# Designing a minibinder against a HicB family antitoxin

The target is a type II toxin-antitoxin system HicB family antitoxin from a Chloroflexota bacterium.

Target sequence: MQRYSVLLTSDDGMYMVTVPVLPGITTLGATVEEALANAREAISLHVQCLAEDGEEIPLEDEPPQLVTVTVELPAARTQSA

Starting binder: SKYYIEIIRFLLLMLPFARENKEFRKAYVELQKLFHEGKIKSVEDAIEVLKEYVKDPELFKEFIEVVKEELQ

Predicted starting complex, target first:
């Protein structure tokens, strides 16, 4: 059993999941549960393919941290990202 | 901006095929990489990559019918 951290964001009424140590993986779901289920399957298939090709499987030794930094904005209009 | 949602849905539709077929599985991993690199800008781009990996024309056609049905 291996743990992978995921980043969950919401966009346009959907939930999007990305995987920091497998940066190509992006999945969607109408609910958090659906998006996470899709992410689990996507991760499983990705690592299966790496193993079949004899490649090393990236592991997550330490979970990433989510932190904030403060910056001064230039004199321009701001918009939500 | 909504073009990436269509590509992610295309990739999700690949999952059942990639579970059962090694060529789809390899295509899936390659498409994830190309999408992350910004090299896939449309469903048509993704289809062209898939053609390079999936040699069984009946299986390829089956998947394309799923795409047409689901990504209208």
């Amino acid at each position: 059993m291996q743990r992978y951290s995921v980043l969950l964001t919401s966009d346009d009424g959907m939930y999007m999941v990305t995987v920091p140590v497998l940066p190509g993986i992006t999945t969607l779901g109408a609910t958090v549960e659906e998006a996470l289920a899709n992410a689990r399957e996507a991760i499983s298939l990705h690592v299966q393919c790496l193993a079949e090709d004899g490649e090393e499987i990236p592991l997550e030794d330490e979970p990433p941290q989510l932190v904030t930094v403060t910056v001064e904005l230039p004199a321009a209009r701001t918009q939500s990202a | 901006s909504k073009y990436y949602i269509e590509i992610i849905r295309f990739l999700l539709l690949m999952l059942p095929f990639a579970r059962e077929n090694k060529e789809f599985r390899k295509a899936y991993v390659e498409l994830q990489k190309l999408f992350h690199e910004g090299k896939i800008k449309s469903v048509e781009d993704a289809i062209e990559v898939l053609k390079e990996y999936v040699k069984d024309p009946e299986l390829f056609k089956e998947f394309i019918e799923v795409v047409k049905e689901e990504l209208q």

Nothing here has been tested in the lab: the structures and the effects on binding are all computed predictions.

Step 1. For Arg19Gln and Arg25His together in the binder, predicted binding is far lower. In the starting design, Arg19 on helix 1 forms a salt bridge with target Glu41, and Arg25 on helix 2 forms another with target Glu52. Losing both positive charges is the likely cause, though the mutant cannot be placed reliably on the target. The starting binder remains the working design.

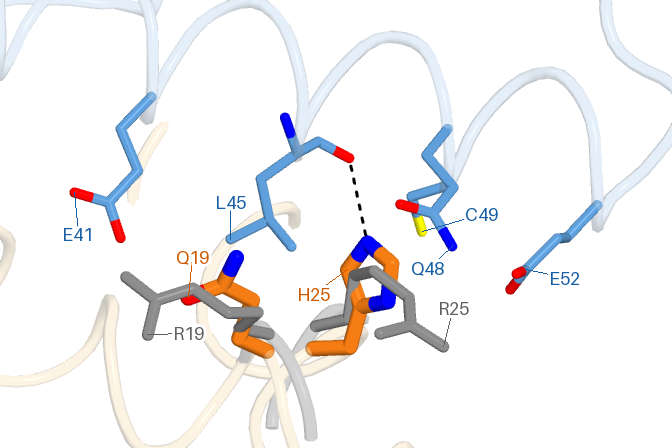
Arg19Gln and Arg25His near target Glu41 and Glu52, with old side chains in gray, new ones in orange and target residues in blue. These views use one predicted model apiece and draw its polar contacts as dashes; the text follows the consensus of the predictions, so the two can differ.

Step 2. The Arg19Ile and Lys22Phe mutations compromise predicted affinity. Isoleucine still touches target Glu41 but cannot pair with its charge, while phenylalanine on helix 2 rests against target Glu52, which the lysine only grazed. Greasy side chains probably suit these acids poorly, and neither is kept.

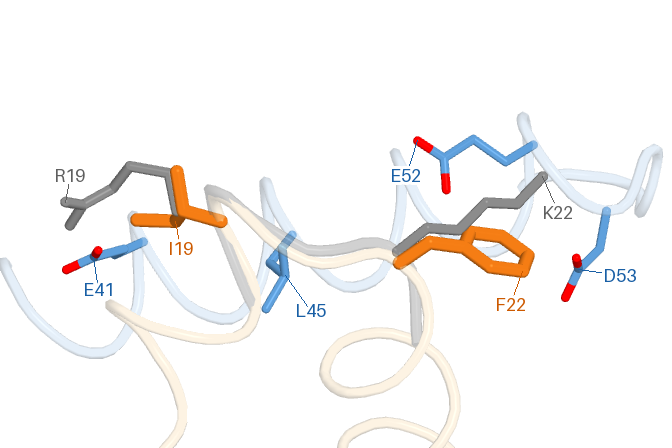
Arg19Ile and Lys22Phe beside target Glu41, Leu45, Glu52 and Asp53.

Step 3. Should Lys61Asn be adopted, the target is expected to be held about as tightly. This position lies on binder helix 4, where neither side chain makes lasting contact with the target. The working design keeps its lysine.

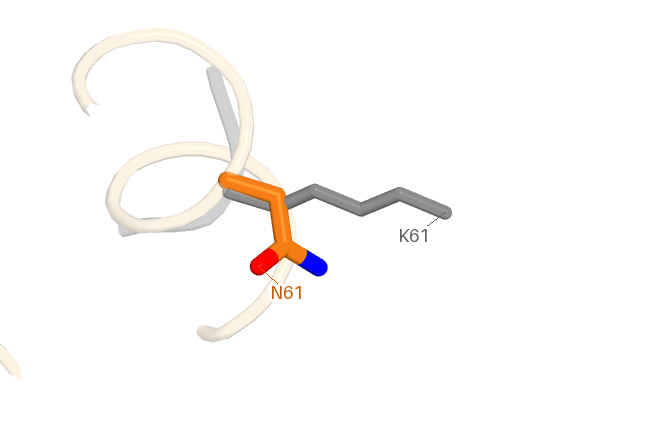
Lys61Asn, with no target residue near enough to show.

Step 4. For Arg25Lys, modelled binding is lower. Lysine preserves the salt bridge to target Glu52 and the contact with Cys49, and hydrogen bonds to target Gln48 where arginine lay against it. Charge alone seems insufficient, perhaps because arginine's broad, flat tip fits better. Arg25 stays.

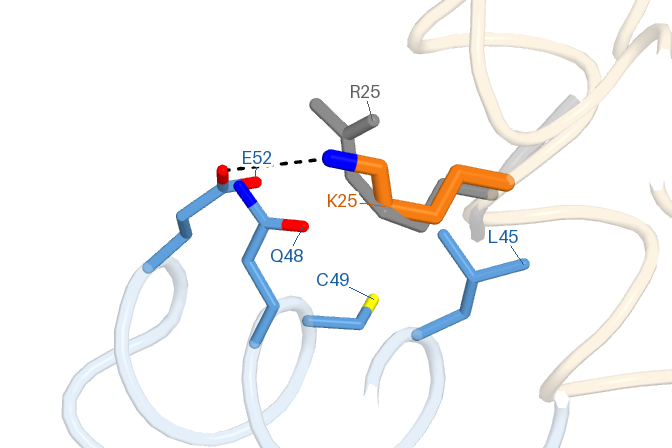
Arg25Lys among target Leu45, Gln48, Cys49 and Glu52.

Step 5. The Arg19Asn mutation reduces predicted affinity. Short, neutral asparagine gives up the salt bridge to target Glu41 and only brushes target Leu45, apparently too little to compensate. The mutation is dropped.

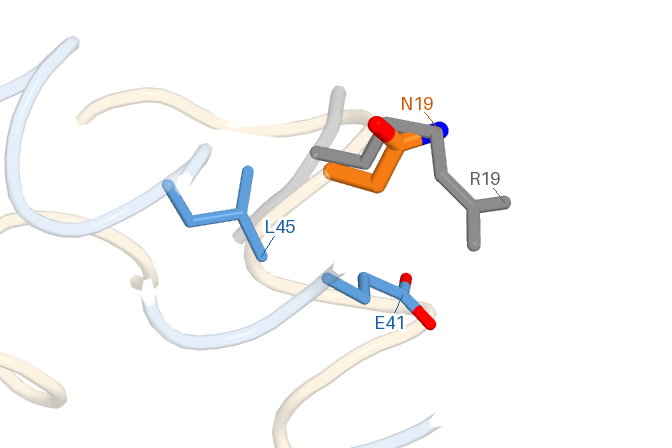
Arg19Asn beside target Glu41 and Leu45.

Step 6. With Arg19Gln alone, the target is predicted to be held more weakly. Glutamine is longer than asparagine, yet it merely skims target Glu41 and Leu45 and has no charge to offer, so it too is dropped. The loss is smaller than in step 1, suggesting that Arg25His added to the damage there.

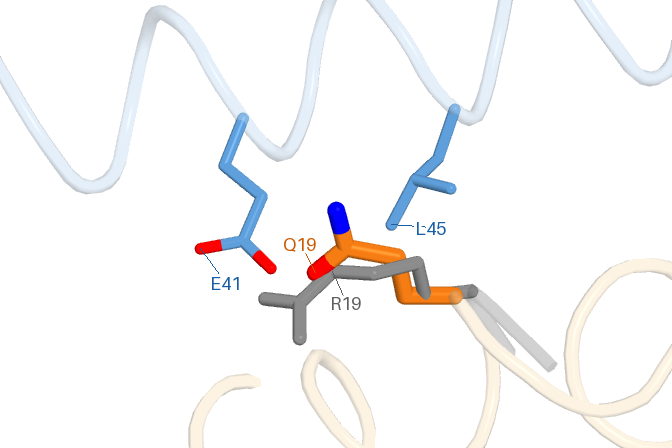
Arg19Gln beside target Glu41 and Leu45.

Step 7. For Tyr4Phe with Arg19Val, computed binding is lower. Removing the tyrosine hydroxyl on helix 1 removes a hydrogen bond to target Asp11, and valine trades the bridge to target Glu41 for contact with Leu45. Binder Gln32 also loses its hydrogen bond to target His46. Any of these losses could matter, and the pair is discarded.

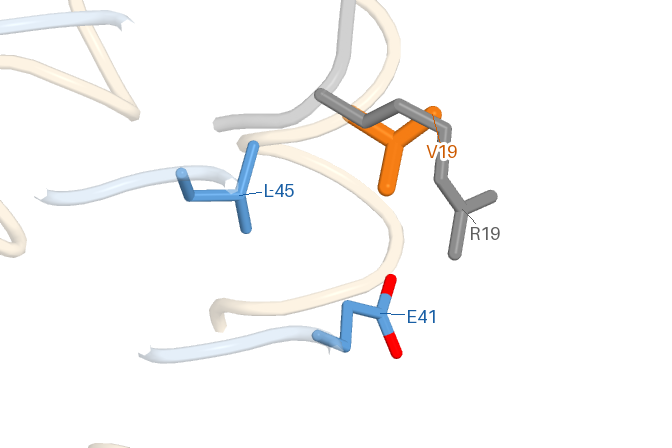
Arg19Val beside target Glu41 and Leu45.

Step 8. The Ala18Leu and Arg19Glu mutations severely compromise predicted affinity and are not kept. No dependable bound structure emerges, so the reasons are guesses. Glutamate may repel target Glu41, which arginine attracted, and leucine may crowd the spot on helix 1 where alanine just reached target Leu45.

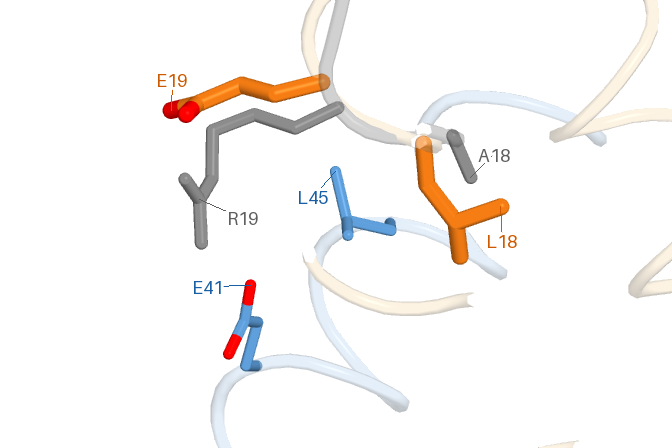
Ala18Leu and Arg19Glu near target Glu41 and Leu45.

Step 9. Should Arg9Lys and Gln32Arg be adopted, a weaker hold is expected. Position 9 on helix 1 loses its faint contact with target Met14 and Leu28. On helix 2, Arg32 still lies against target Gly24 and Ile25 but lacks glutamine's hydrogen bond to His46. Binder Leu12, Arg25 and Tyr28 lose contacts too, hinting at a shifted fit. The working design is unchanged.

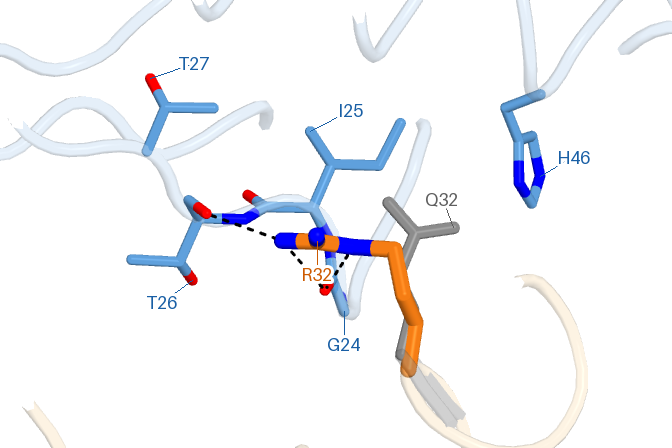
Gln32Arg near target Gly24, Ile25 and His46.

Step 10. For Leu15Ala, predicted binding is far higher. Leucine on helix 1 sat against target Ala42 and Leu45, whereas alanine touches target Glu41. Binder Ala18 and Tyr28 now settle onto target Leu45, although Gln32 slips off target Gly24 and Ile25. The leucine may have acted as a wedge, so that trimming it lets its neighbours close in. Leu15Ala joins the working design.

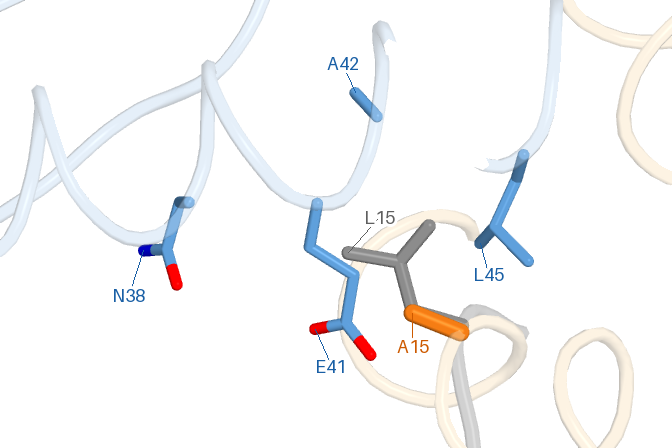
Leu15Ala among target Asn38, Glu41, Ala42 and Leu45.

Step 11. The Ile8Val and Tyr28Phe mutations lower modelled affinity relative to the new working design. Both keep their partners: target Thr26, Thr27 and Leu28 for position 8 on helix 1, and target Ala42 and Leu45 for position 28 on helix 2. Binder Lys2 gains contact with target Asp12, but the hydrogen bond from Gln32 to target His46 disappears, which may explain the decline. Both mutations are left behind.

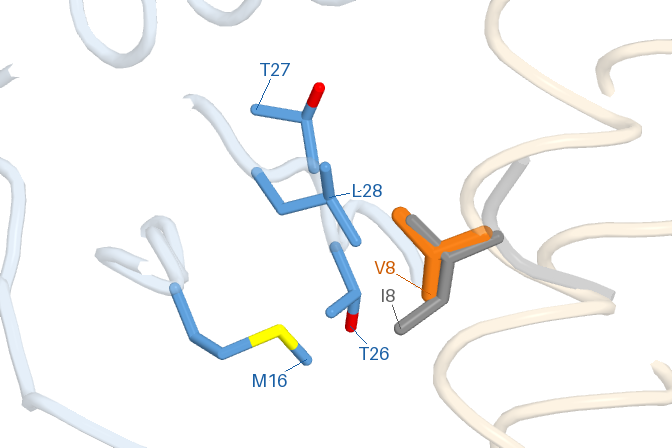
Ile8Val facing target Met16, Thr26, Thr27 and Leu28.

Step 12. With Arg25Lys, now alongside Ala15, the target is predicted to be held far more weakly. Lysine again bridges to target Glu52, hydrogen bonds to Gln48 and touches Cys49, while arginine makes the same bridge and lies against target Gln48. These contacts do not explain so large a drop. Arginine is retained.

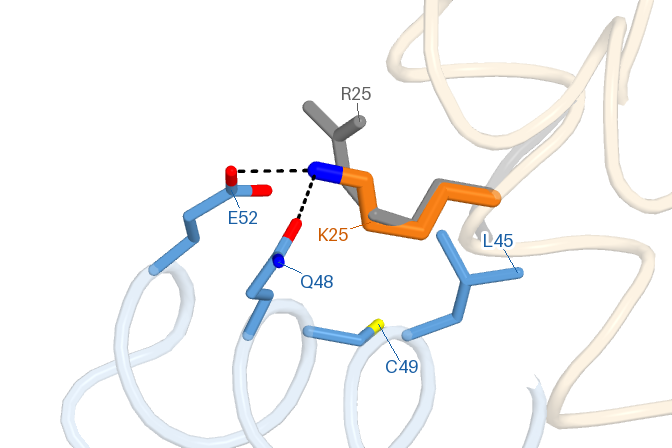
Arg25Lys with target Leu45, Gln48, Cys49 and Glu52.

Step 13. For Ile8Thr, computed binding is lower. Threonine keeps isoleucine's contacts with target Thr26, Thr27 and Leu28 and adds Met16. Binder Gln32 regains target Gly24 and Ile25, and binder Phe35 reaches target Thr26. Extra contacts need not help: partly burying a hydroxyl in place of hydrocarbon may cost more than they return. The mutation is set aside.

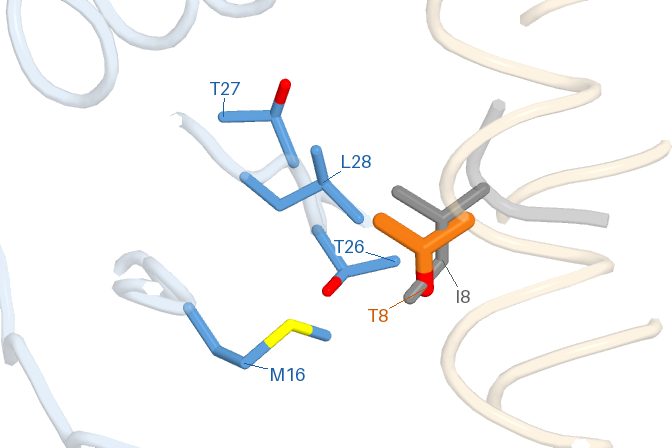
Ile8Thr facing target Met16, Thr26, Thr27 and Leu28.

Step 14. The Ala18Lys and Gln32Glu mutations sharply cut predicted affinity. Alanine had rested on target Leu45, and glutamine had hydrogen bonded to target His46. The mutant's placement is too uncertain to read contacts from, but a long, charged lysine could suit the leucine poorly, and glutamate lacks glutamine's hydrogen bond donor. Neither is carried forward.

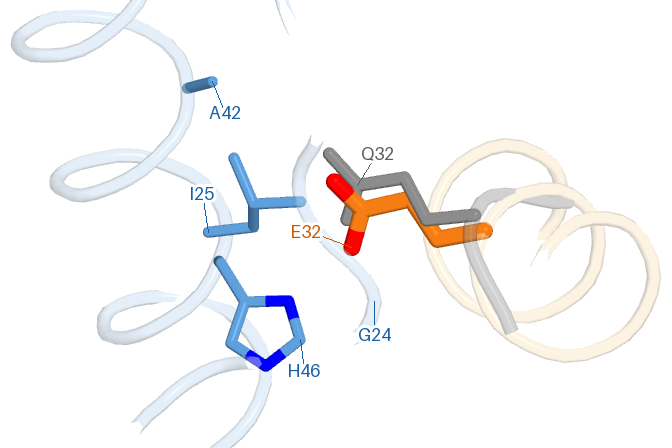
Gln32Glu near target Gly24, Ile25, Ala42 and His46.

Step 15. Should Arg19Glu be adopted by itself, the target is expected to be held more weakly. The salt bridge with target Glu41 gives way to two neighbouring negative charges, which presumably repel, and binder Lys22 loses contact with target Glu52. Arg19 stays.

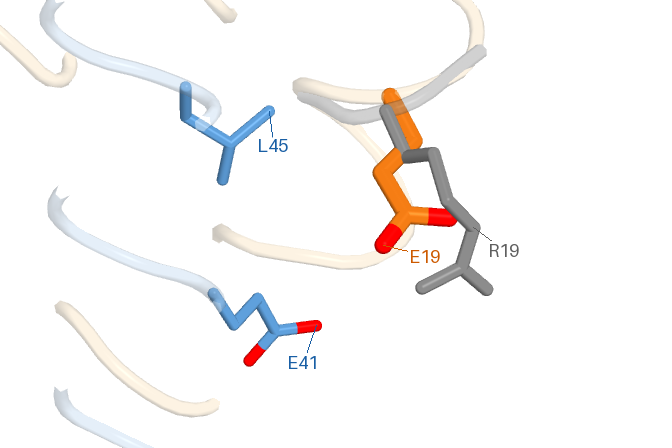
Arg19Glu beside target Glu41 and Leu45.

Step 16. For Arg25Ala, modelled binding is far lower, and the mutation is rejected. There is no trustworthy bound arrangement to inspect, but a methyl group cannot form arginine's salt bridge with target Glu52 and is unlikely to reach target Gln48.

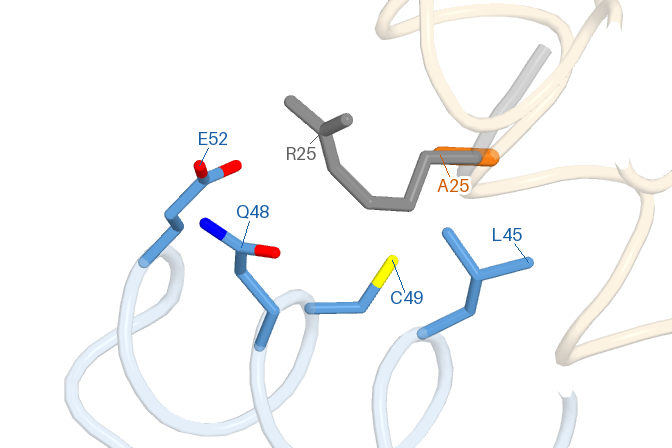
Arg25Ala near target Leu45, Gln48, Cys49 and Glu52.

Step 17. The Ile8Leu and Lys33Asp mutations boost predicted affinity. Leucine stays against Thr26 and Leu28 on the target's strand while letting go of Thr27. On helix 2, aspartate lightly touches target Gly24 and His46, where lysine had no stable partner. Leucine's shape may fit better, or aspartate may suit the histidine, but the effects cannot be separated. Both enter the working design.

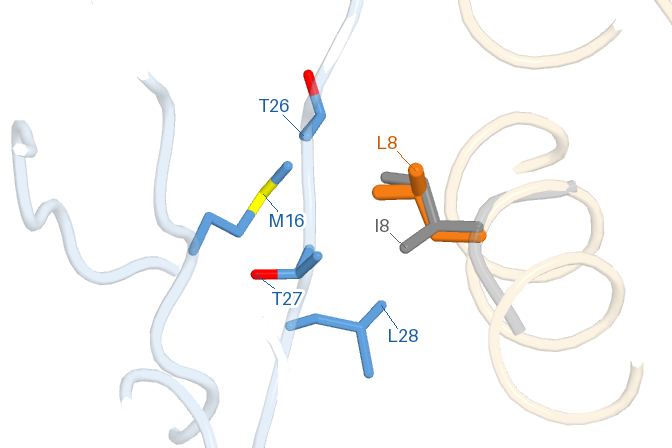
Ile8Leu facing target Met16, Thr26, Thr27 and Leu28.

Step 18. With Lys26Val and Asp33Leu, the predicted hold on the target is weaker. Valine on helix 2 forfeits lysine's salt bridge to target Asp53 and only grazes Cys49. Leu33 brushes target Gly24 but no longer His46, and binder Gln32 loses its hydrogen bond to that histidine. The lost polar pairings are a plausible cause, and neither mutation is kept.

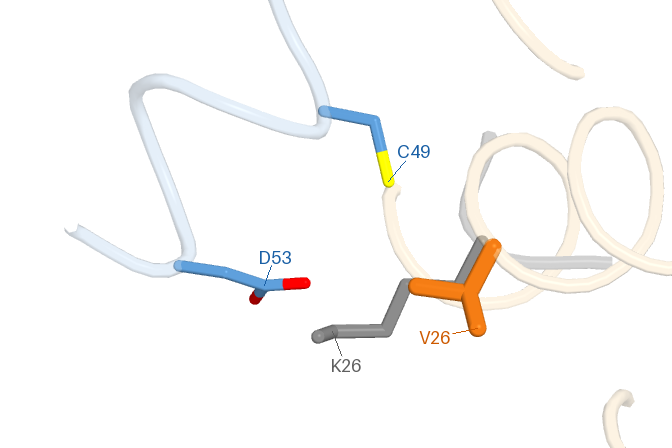
Lys26Val beside target Cys49 and Asp53.

The best design overall carries Ile8Leu, Leu15Ala and Lys33Asp, and is predicted to bind far better than the start, with a confidently modelled interface.

Final binder: SKYYIEILRFLLLMAPFARENKEFRKAYVELQDLFHEGKIKSVEDAIEVLKEYVKDPELFKEFIEVVKEELQ

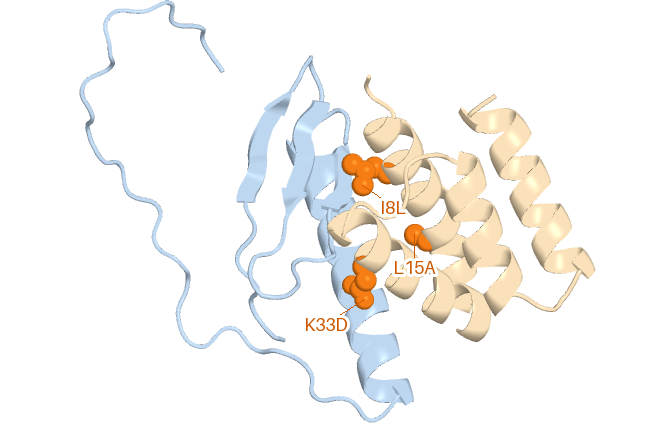
The final complex, with the target in pale blue, the binder in pale orange and the side chains that differ from the start as orange spheres.

The predictions favor a binder whose first two helices meet the target's acidic residues with positive charge: Arg19 for target Glu41, Arg25 for target Glu52 and, on less direct evidence, Lys26 for target Asp53. At position 25, even lysine falls short. They also favor a small side chain at binder position 15, where alanine appears to let Ala18 and Tyr28 reach target Leu45.

Toward the target's strand, the favored design offers hydrophobic Leu8 and Leu12. It also has Val29 against target His46 and Cys49, with Asp33 nearby, and keeps hydrogen bonds from Tyr4 to target Asp11, Gln32 to target His46 and His36 to the backbone of target Pro23, though none of these features is tested alone. The predictions argue against neutral or acidic residues at binder position 19, replacing Arg25, the bulk of leucine at 15 and polar threonine at 8. Larger residues at 18 and charged ones at 32 also look risky, but that evidence comes only from paired mutations.